The target is a bacterial acylphosphatase.

Target sequence: MNDIQAEIIQVYGKVQGVFYRKSTLIEAKKLGLCGWVKNREDGSVQIFAEGSARQLEDLKRWCKKGPAQADVQELISESAPAQFYKSFEIEYSH

Starting binder sequence: QNEHEKELRQLEKMLRDFLTDLRMLRKYLKEAKDSKKDRRIIRKLIRMSRREIRETRRRIRRMRRRIAAA

In silico complex, binder last:
């Protein structure tokens, strides 16, 4: 029905231990996006988000800043196949 | 059996981390007294941390019962 796009977003810098995942959840829900966010072992944060192109652009703009305690050095994003998640969740461990 | 004990240790670590988060967030809330927007965001993070703590404690209790029953 609607055009659902999806992206994998990888965020590098001082982004773990600064409430980045929780803050991403708040922002993603505010924007109406679905997907997930998790910490990676290399110290980065990885986000899968799906929604409209505008919603994704707004999320990436927020991600470049992040929460106040974060220091984002680099953000890389790329297209991904939509998975049609019903919510946005934090994924803790693997 | 090792899987249950491994999961319990992971849950206990998660609980310690969430409790540390809550303490830090409460400190940040006091420090942000001049910014209504920042306080609103921090309060949301605190509510999330409290929920995570409650859920993790519930899971720890369930896992301890499973281990004790084995």
């Amino acid at each position: 029905m609607n055009d659902i796009q999806a992206e994998i977003i990888q965020v590098y810098g001082k982004v773990q231990g600064v409430f980045y995942r929780k803050s991403t959840l708040i922002e993603a829900k505010k924007l109406g996006l679905c997907g997930w966010v998790k910490n990676r072992e290399d110290g980065s944060v990885q986000i899968f988000a799906e929604g409209s192109a505008r919603q994704l652009e707004d999320l990436k703009r927020w991600c470049k800043k992040g929460p106040a305690q974060a220091d984002v050095q680099e953000l890389i994003s790329e297209s991904a196949p939509a998975q049609f998640y019903k919510s946005f969740e934090i994924e803790y461990s693997h | 059996q090792n899987e249950h004990e491994k999961e319990l240790r992971q849950l206990e670590k998660m609980l310690r981390d969430f409790l540390t988060d809550l303490r830090m967030l409460r400190k940040y809330l006091k420090e942000a007294k001049d910014s209504k927007k920042d306080r609103r965001i921090i309060r949301k993070l605190i509510r999330m941390s409290r929920r995570e703590i409650r859920e993790t404690r519930r899971r720890i209790r369930r896992m301890r019962r499973r281990i004790a029953a084995a």

All structures and binding changes here come from a computational model assessing predicted interfaces, not from measurement.

## Trial 1

D21E+L45Q+M48Y gives a predicted loss of affinity. In the starting binder, Asp21 rests on target Phe19 and forms a salt bridge with target Lys22. Binder Leu45 and Met48 cover target Lys22 and Ile26, with Met48 also reaching Leu25. The variant cannot be placed reliably. A longer acid, a polar amide and a bulky ring may together fit this patch poorly, and the starting design remains the baseline.

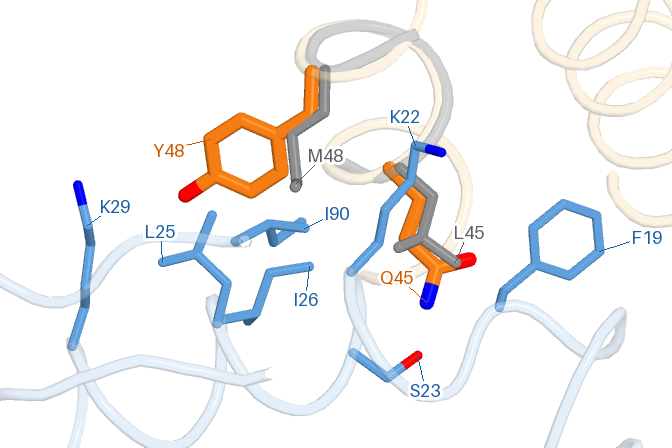
L45Q and M48Y near target Lys22, Leu25 and Ile26, with the variant overlaid on the earlier pose (old side chains gray, new ones orange, target blue). Dashes in these pictures mark polar contacts in a single prediction; the discussion ignores those that don't recur across predictions.

## Trial 2

For Q10M+L25F+S49Y, predicted affinity declines from the baseline. Binder Leu25 originally sits against target Phe19, Ser49 grazes target Lys22, and Gln10 has no stable partner. The new rings at 25 and 49 could crowd the interface, but the variant has no dependable pose in which to check this. The swaps are dropped.

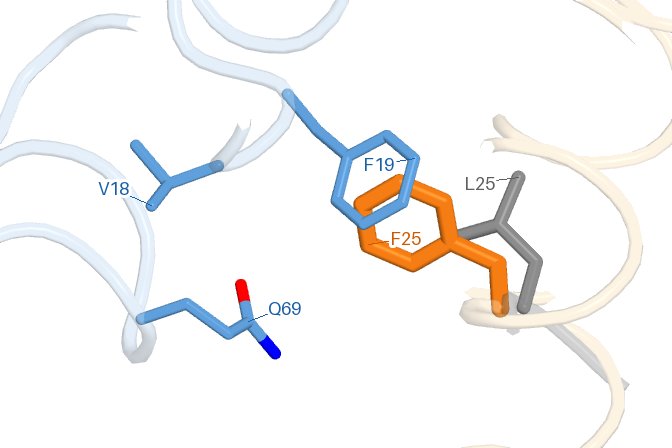
L25F near target Val18, Phe19 and Gln69, with the variant overlaid on the earlier pose.

## Trial 3

The binder with K44I+S49Q+E52Y is a weaker predicted hit than the baseline. Binder Lys44 had leaned on target Ile26, while Glu52 had paired with target Lys22 and hydrogen-bonded to target Tyr92. Tyrosine cannot supply that negative charge, a plausible cost, though the pose is uncertain and the neighboring swaps may contribute. None is kept.

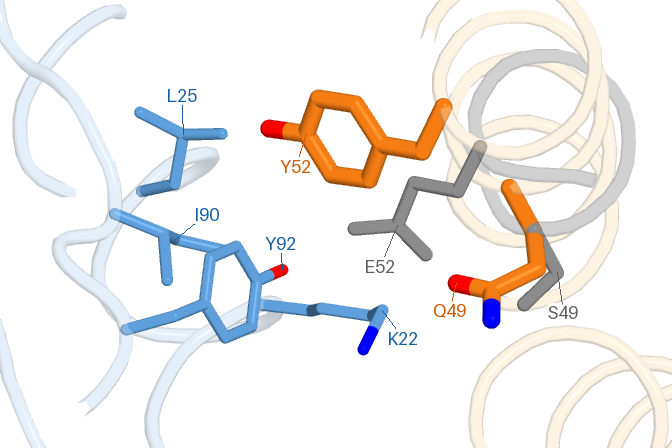
E52Y and S49Q near target Lys22, Leu25, Ile90 and Tyr92.

## Trial 4

With M48I+S49V, the binder is expected to bind less tightly. Flexible Met48 had spread across target Lys22, Leu25 and Ile26, with Ser49 at the edge of that patch. Two adjacent nonpolar, beta-branched residues may suit this stretch of helix poorly, but no clear binding mode emerges to confirm it. The baseline stands.

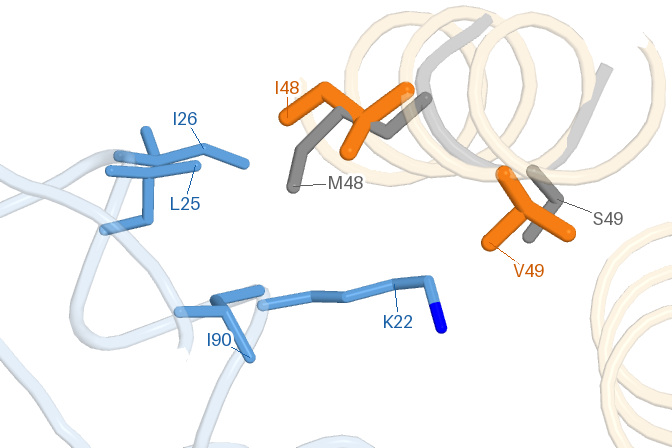
M48I and S49V near target Lys22, Leu25 and Ile26, with the variant overlaid on the earlier pose.

## Trial 5

Q10Y+D17E+Y28L improves predicted affinity. Where binder Gln10 had no lasting contact, Tyr10 lies against target Ser93 and His94 and hydrogen-bonds to the Ser93 backbone. Leu28 retains the old tyrosine's contacts with target Phe19 and Gln69, and position 17 stays unengaged.

Elsewhere, binder Glu7 gains a hydrogen bond to target His94, and binder Met24 settles on target Phe19. The wider footprint may explain the gain, though no single swap can be credited. All three enter the baseline.

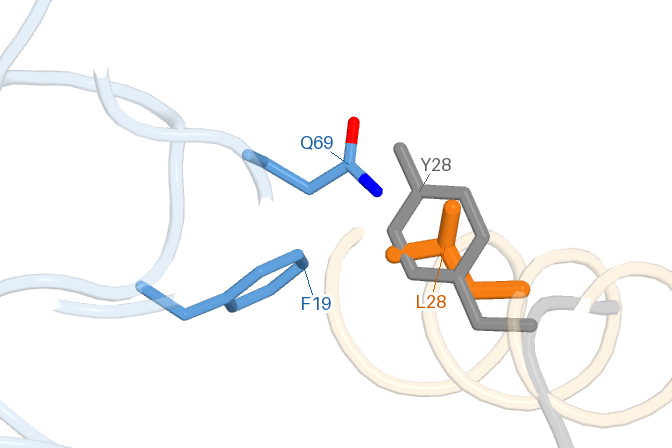
Y28L beside target Phe19 and Gln69.

## Trial 6

D38E+S49T brings a predicted gain of affinity. Binder position 38 has no consistent target contact before or after, and Thr49 only brushes target Lys22, as serine did. Binder Leu28 even loses touch with target Phe19. The contacts do not explain the gain, although glutamate generally favors a helix more than aspartate does. Both swaps carry forward.

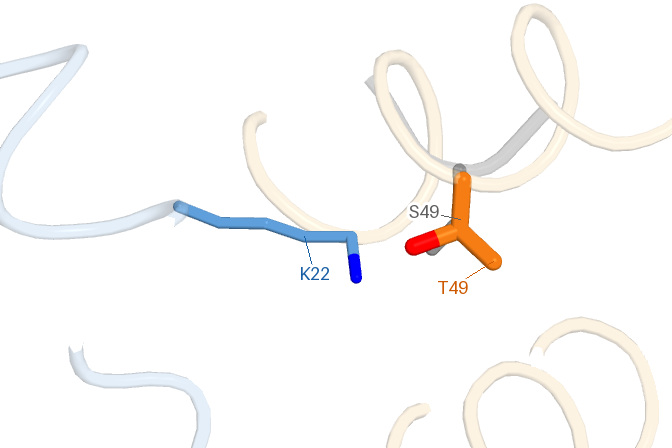
S49T beside target Lys22.

## Trial 7

For F18N+L25F, predicted affinity falls far below the baseline. Binder Phe18 had rested on target Tyr92, and binder Leu25 on target Phe19. The swaps remove a ring from one site and add a ring to the other, leaving no trustworthy pose. L25F also appears in the decline of trial 2, which casts suspicion on it without isolating it. Both are discarded.

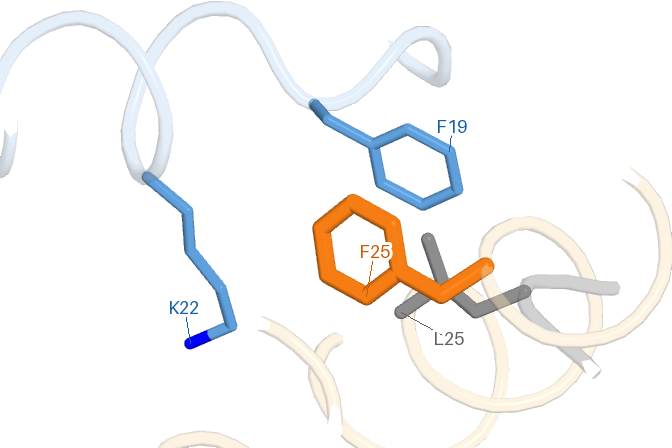
L25F near target Phe19 and Lys22.

## Trial 8

The binder with L25M+L28D is a much weaker predicted hit. It adopts a different pose: position 25 moves from target Phe19 to Gly17, and position 28 trades packing against target Gln69 for a salt bridge with target Lys14. The new charge pair apparently cannot make up for disturbing the nonpolar contacts around Phe19. The baseline is unchanged.

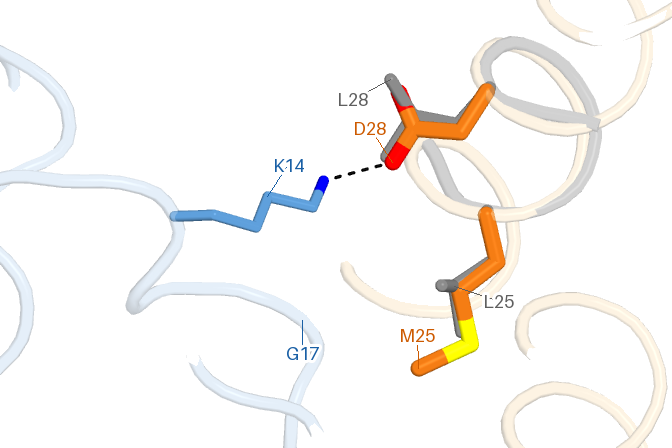
L25M and L28D near target Lys14 and Gly17, with the old binder overlaid on the new pose.

## Trial 9

With M48Q, the binder is expected to bind more tightly. Gln48 gives up methionine's contacts with target Lys22, Leu25 and Ile26 and only skims target Tyr92.

The pose shifts, bringing binder Glu17 against target Gly17, Asp21 closer against target Lys22, and Leu28 back to target Phe19. Binder Met14 leaves target Tyr92, and Lys44 leaves target Ile26. This lone swap accounts for the gain, probably by letting the helices reseat, since glutamine itself touches so little. It joins the baseline.

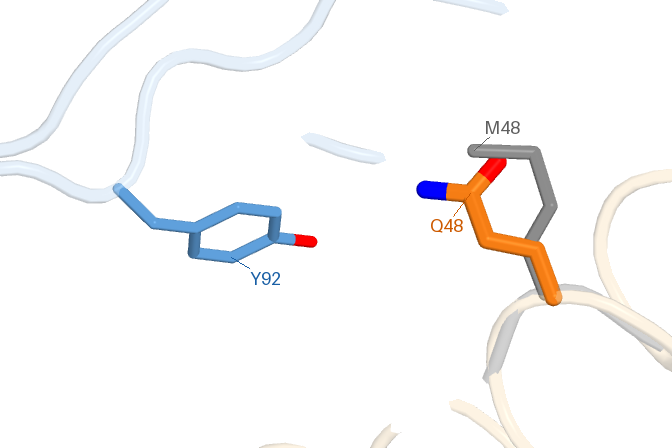
M48Q near target Tyr92, with the old binder overlaid on the new pose.

## Trial 10

F18Q+L45I leaves predicted affinity about the same. Binder Gln18 loses the phenylalanine's contact with target Tyr92. Ile45 stays on target Leu25 and Ile26, as leucine did, and also reaches Lys22. The effects may cancel, or the ring at 18 may simply be dispensable in this pose. Neither swap is adopted.

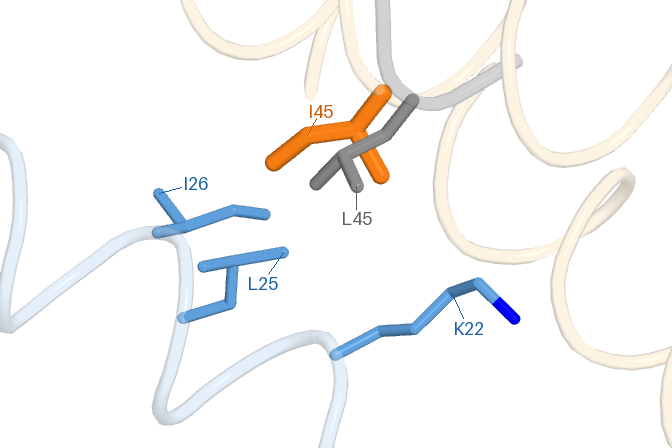
L45I against target Lys22, Leu25 and Ile26.

## Trial 11

E5R+A32V yields a predicted gain of affinity. Neither binder position, 5 in the first helix or 32 in the connecting loop, holds a target contact before or after. Binder Leu28 again slips off target Phe19. The contacts offer no explanation, so any effect through overall charge or loop shape is conjecture. The pair becomes part of the baseline.

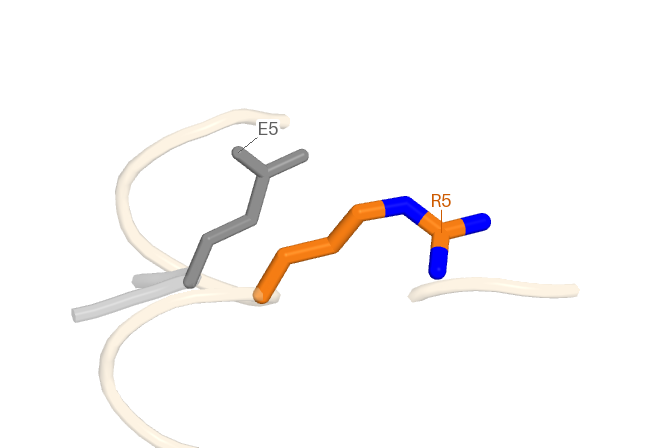
E5R, with no target residue close enough to draw.

## Trial 12

For Y10M+K13P, predicted affinity shows no real departure from the baseline. Binder Tyr10 had lain against target His94, and Lys13 had just reached target Gln16. Neither replacement keeps a contact. This end of the first helix seems to contribute little now, even accommodating proline, which usually disrupts helices. The baseline keeps Tyr10 and Lys13.

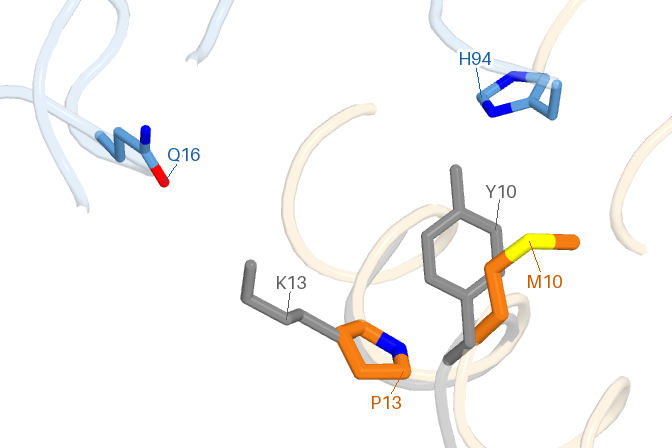
Y10M and K13P near target Gln16 and His94.

## Trial 13

The binder with Q1N+K37A+M63Q is predicted to be a comparable hit. Alanine removes the hydrogen bond from binder Lys37 to the backbone of target Lys29, while binder positions 1 and 63 remain out of contact. That bond, at the rim of the interface, appears to add little. The swaps are not retained.

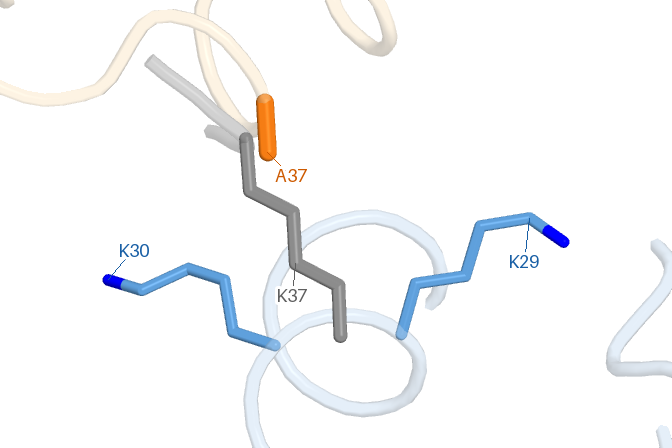
K37A near target Lys29 and Lys30.

## Trial 14

With I41L, the binder is expected to bind about as tightly. Leu41 preserves isoleucine's packing on target Ile26 and Lys29 and adds target Leu25. Meanwhile, binder Lys37 loses its backbone hydrogen bond, and binder Glu38 loses its packing and salt bridge with target Lys30. Extra nonpolar contact may offset those losses. Ile41 stays.

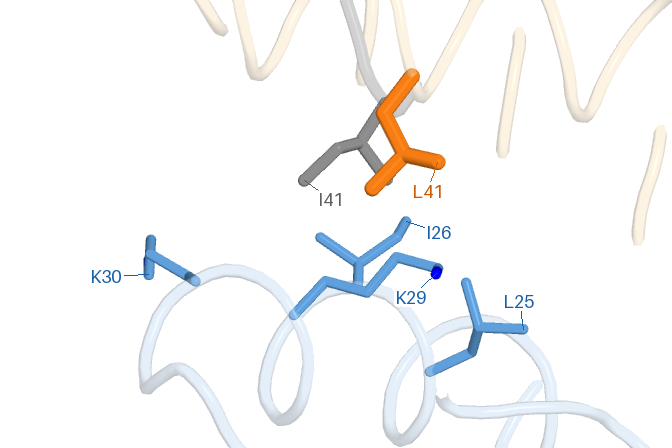
I41L near target Leu25, Ile26, Lys29 and Lys30.

## Trial 15

E38S compromises predicted affinity. In the current baseline, binder Glu38 lies along target Ile26 and Lys30 and forms a salt bridge with Lys30. Short, neutral serine hardly reaches that lysine, and the return of binder Leu28 to target Phe19 does not compensate.

Length and charge probably both help here. Trial 14 loses the bridge without a net penalty, but it adds packing nearby and leaves the glutamate in place. Glu38 is retained.

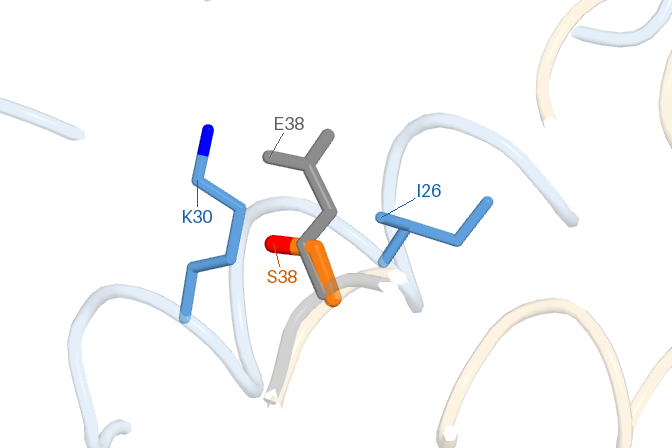
E38S near target Ile26 and Lys30.

## Trial 16

I67V produces essentially no predicted change in affinity. Binder position 67 lies near the end of the second helix and engages the target with neither side chain, so trimming one carbon would be expected to matter little. The baseline keeps isoleucine.

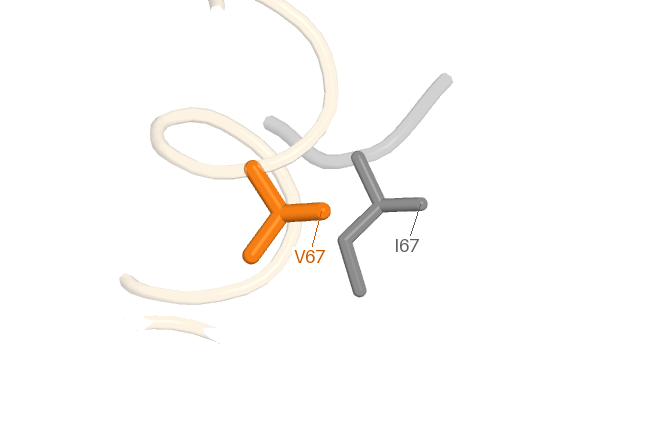
I67V, with no target residue near enough to show.

## Trial 17

For D21R+K37E+I42L, predicted affinity drops steeply. Binder Asp21 had nestled against target Phe19 and Lys22, forming a salt bridge with the lysine. Binder Lys37 had bonded to the target Lys29 backbone, and Ile42 had lightly touched target Ile26.

The variant has no reliable pose. Placing arginine beside target Arg21 and Lys22 is the likeliest cause, since like charges repel and the Lys37 bond seemed expendable in trial 13, but that swap is not tested alone. All three are dropped.

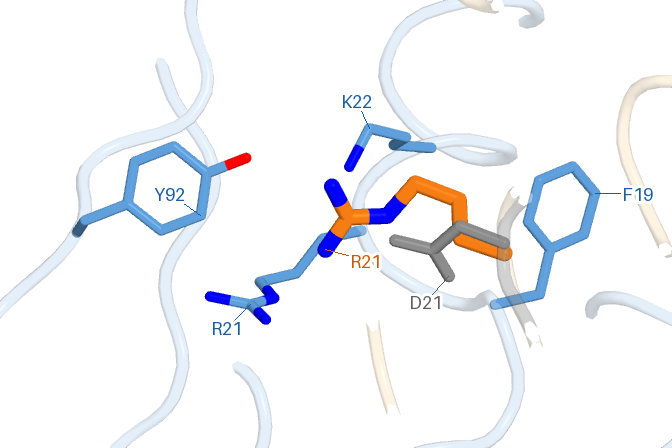
D21R near target Phe19, Arg21, Lys22 and Tyr92, with the variant overlaid on the earlier pose.

## Trial 18

The binder with K30R is a comparable predicted hit to the baseline. Binder position 30, late in the first helix, has no persistent target contact as either residue, and the swap preserves its positive charge. It is not carried forward.

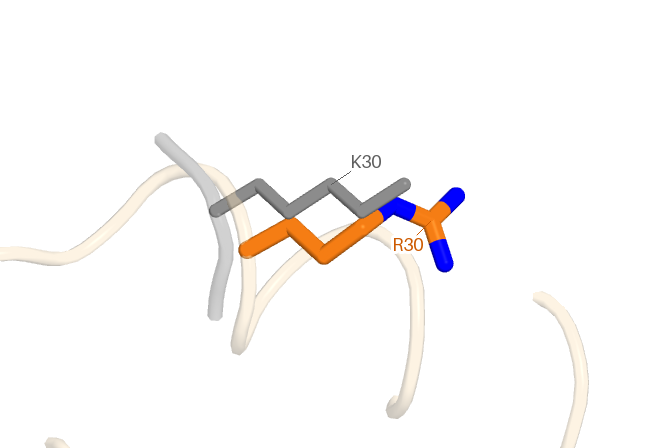
K30R, with no target residue within drawing range.

## The final design

The best design is the baseline set in trial 11, carrying E5R+Q10Y+D17E+Y28L+A32V+D38E+M48Q+S49T. It is predicted to bind far better than the starting design, and its interface is modelled with confidence.

Final binder sequence: QNEHRKELRYLEKMLREFLTDLRMLRKLLKEVKDSKKERRIIRKLIRQTRREIRETRRRIRRMRRRIAAA

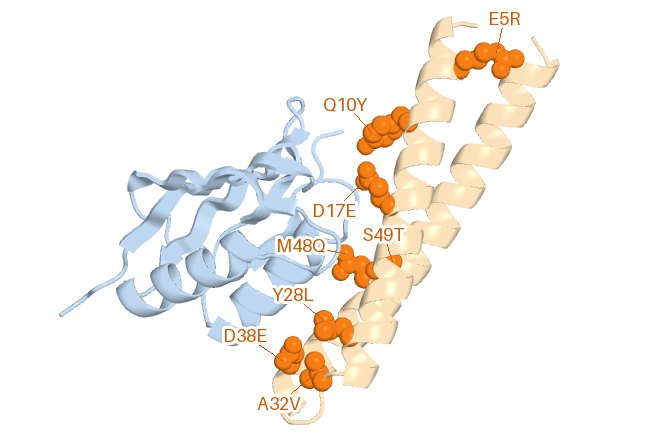
The whole final complex, with the target pale blue, the binder pale orange and side chains that differ from the start as orange spheres.

## What this target wants

The predictions favor acidic binder residues facing the target's positive charges. Asp21 and Glu52 pair with target Lys22, Glu17 with target Arg21, and Glu38 with target Lys30. Glu52 also hydrogen-bonds to target Tyr92. Of these acids, only Glu38 is supported by a single-swap test.

They also favor medium-sized nonpolar side chains on two patches: binder Met24 and Leu25 on target Phe19, and binder Ile41 and Leu45 around target Leu25, Ile26 and Lys29. Leucine and isoleucine appear about equally acceptable at 41 and 45. At binder position 48, glutamine is preferred to methionine despite making less contact. The contacts of binder Tyr10 with target His94, Phe18 with target Tyr92, and Lys37 with the target Lys29 backbone look more negotiable.

The predictions argue against shortening binder Glu38 to serine. On the less certain evidence of combined swaps, they also disfavor a positive charge at 21, losing the acid at 52, replacing Leu25, aspartate at 28, and bulky rings at 48 or 49.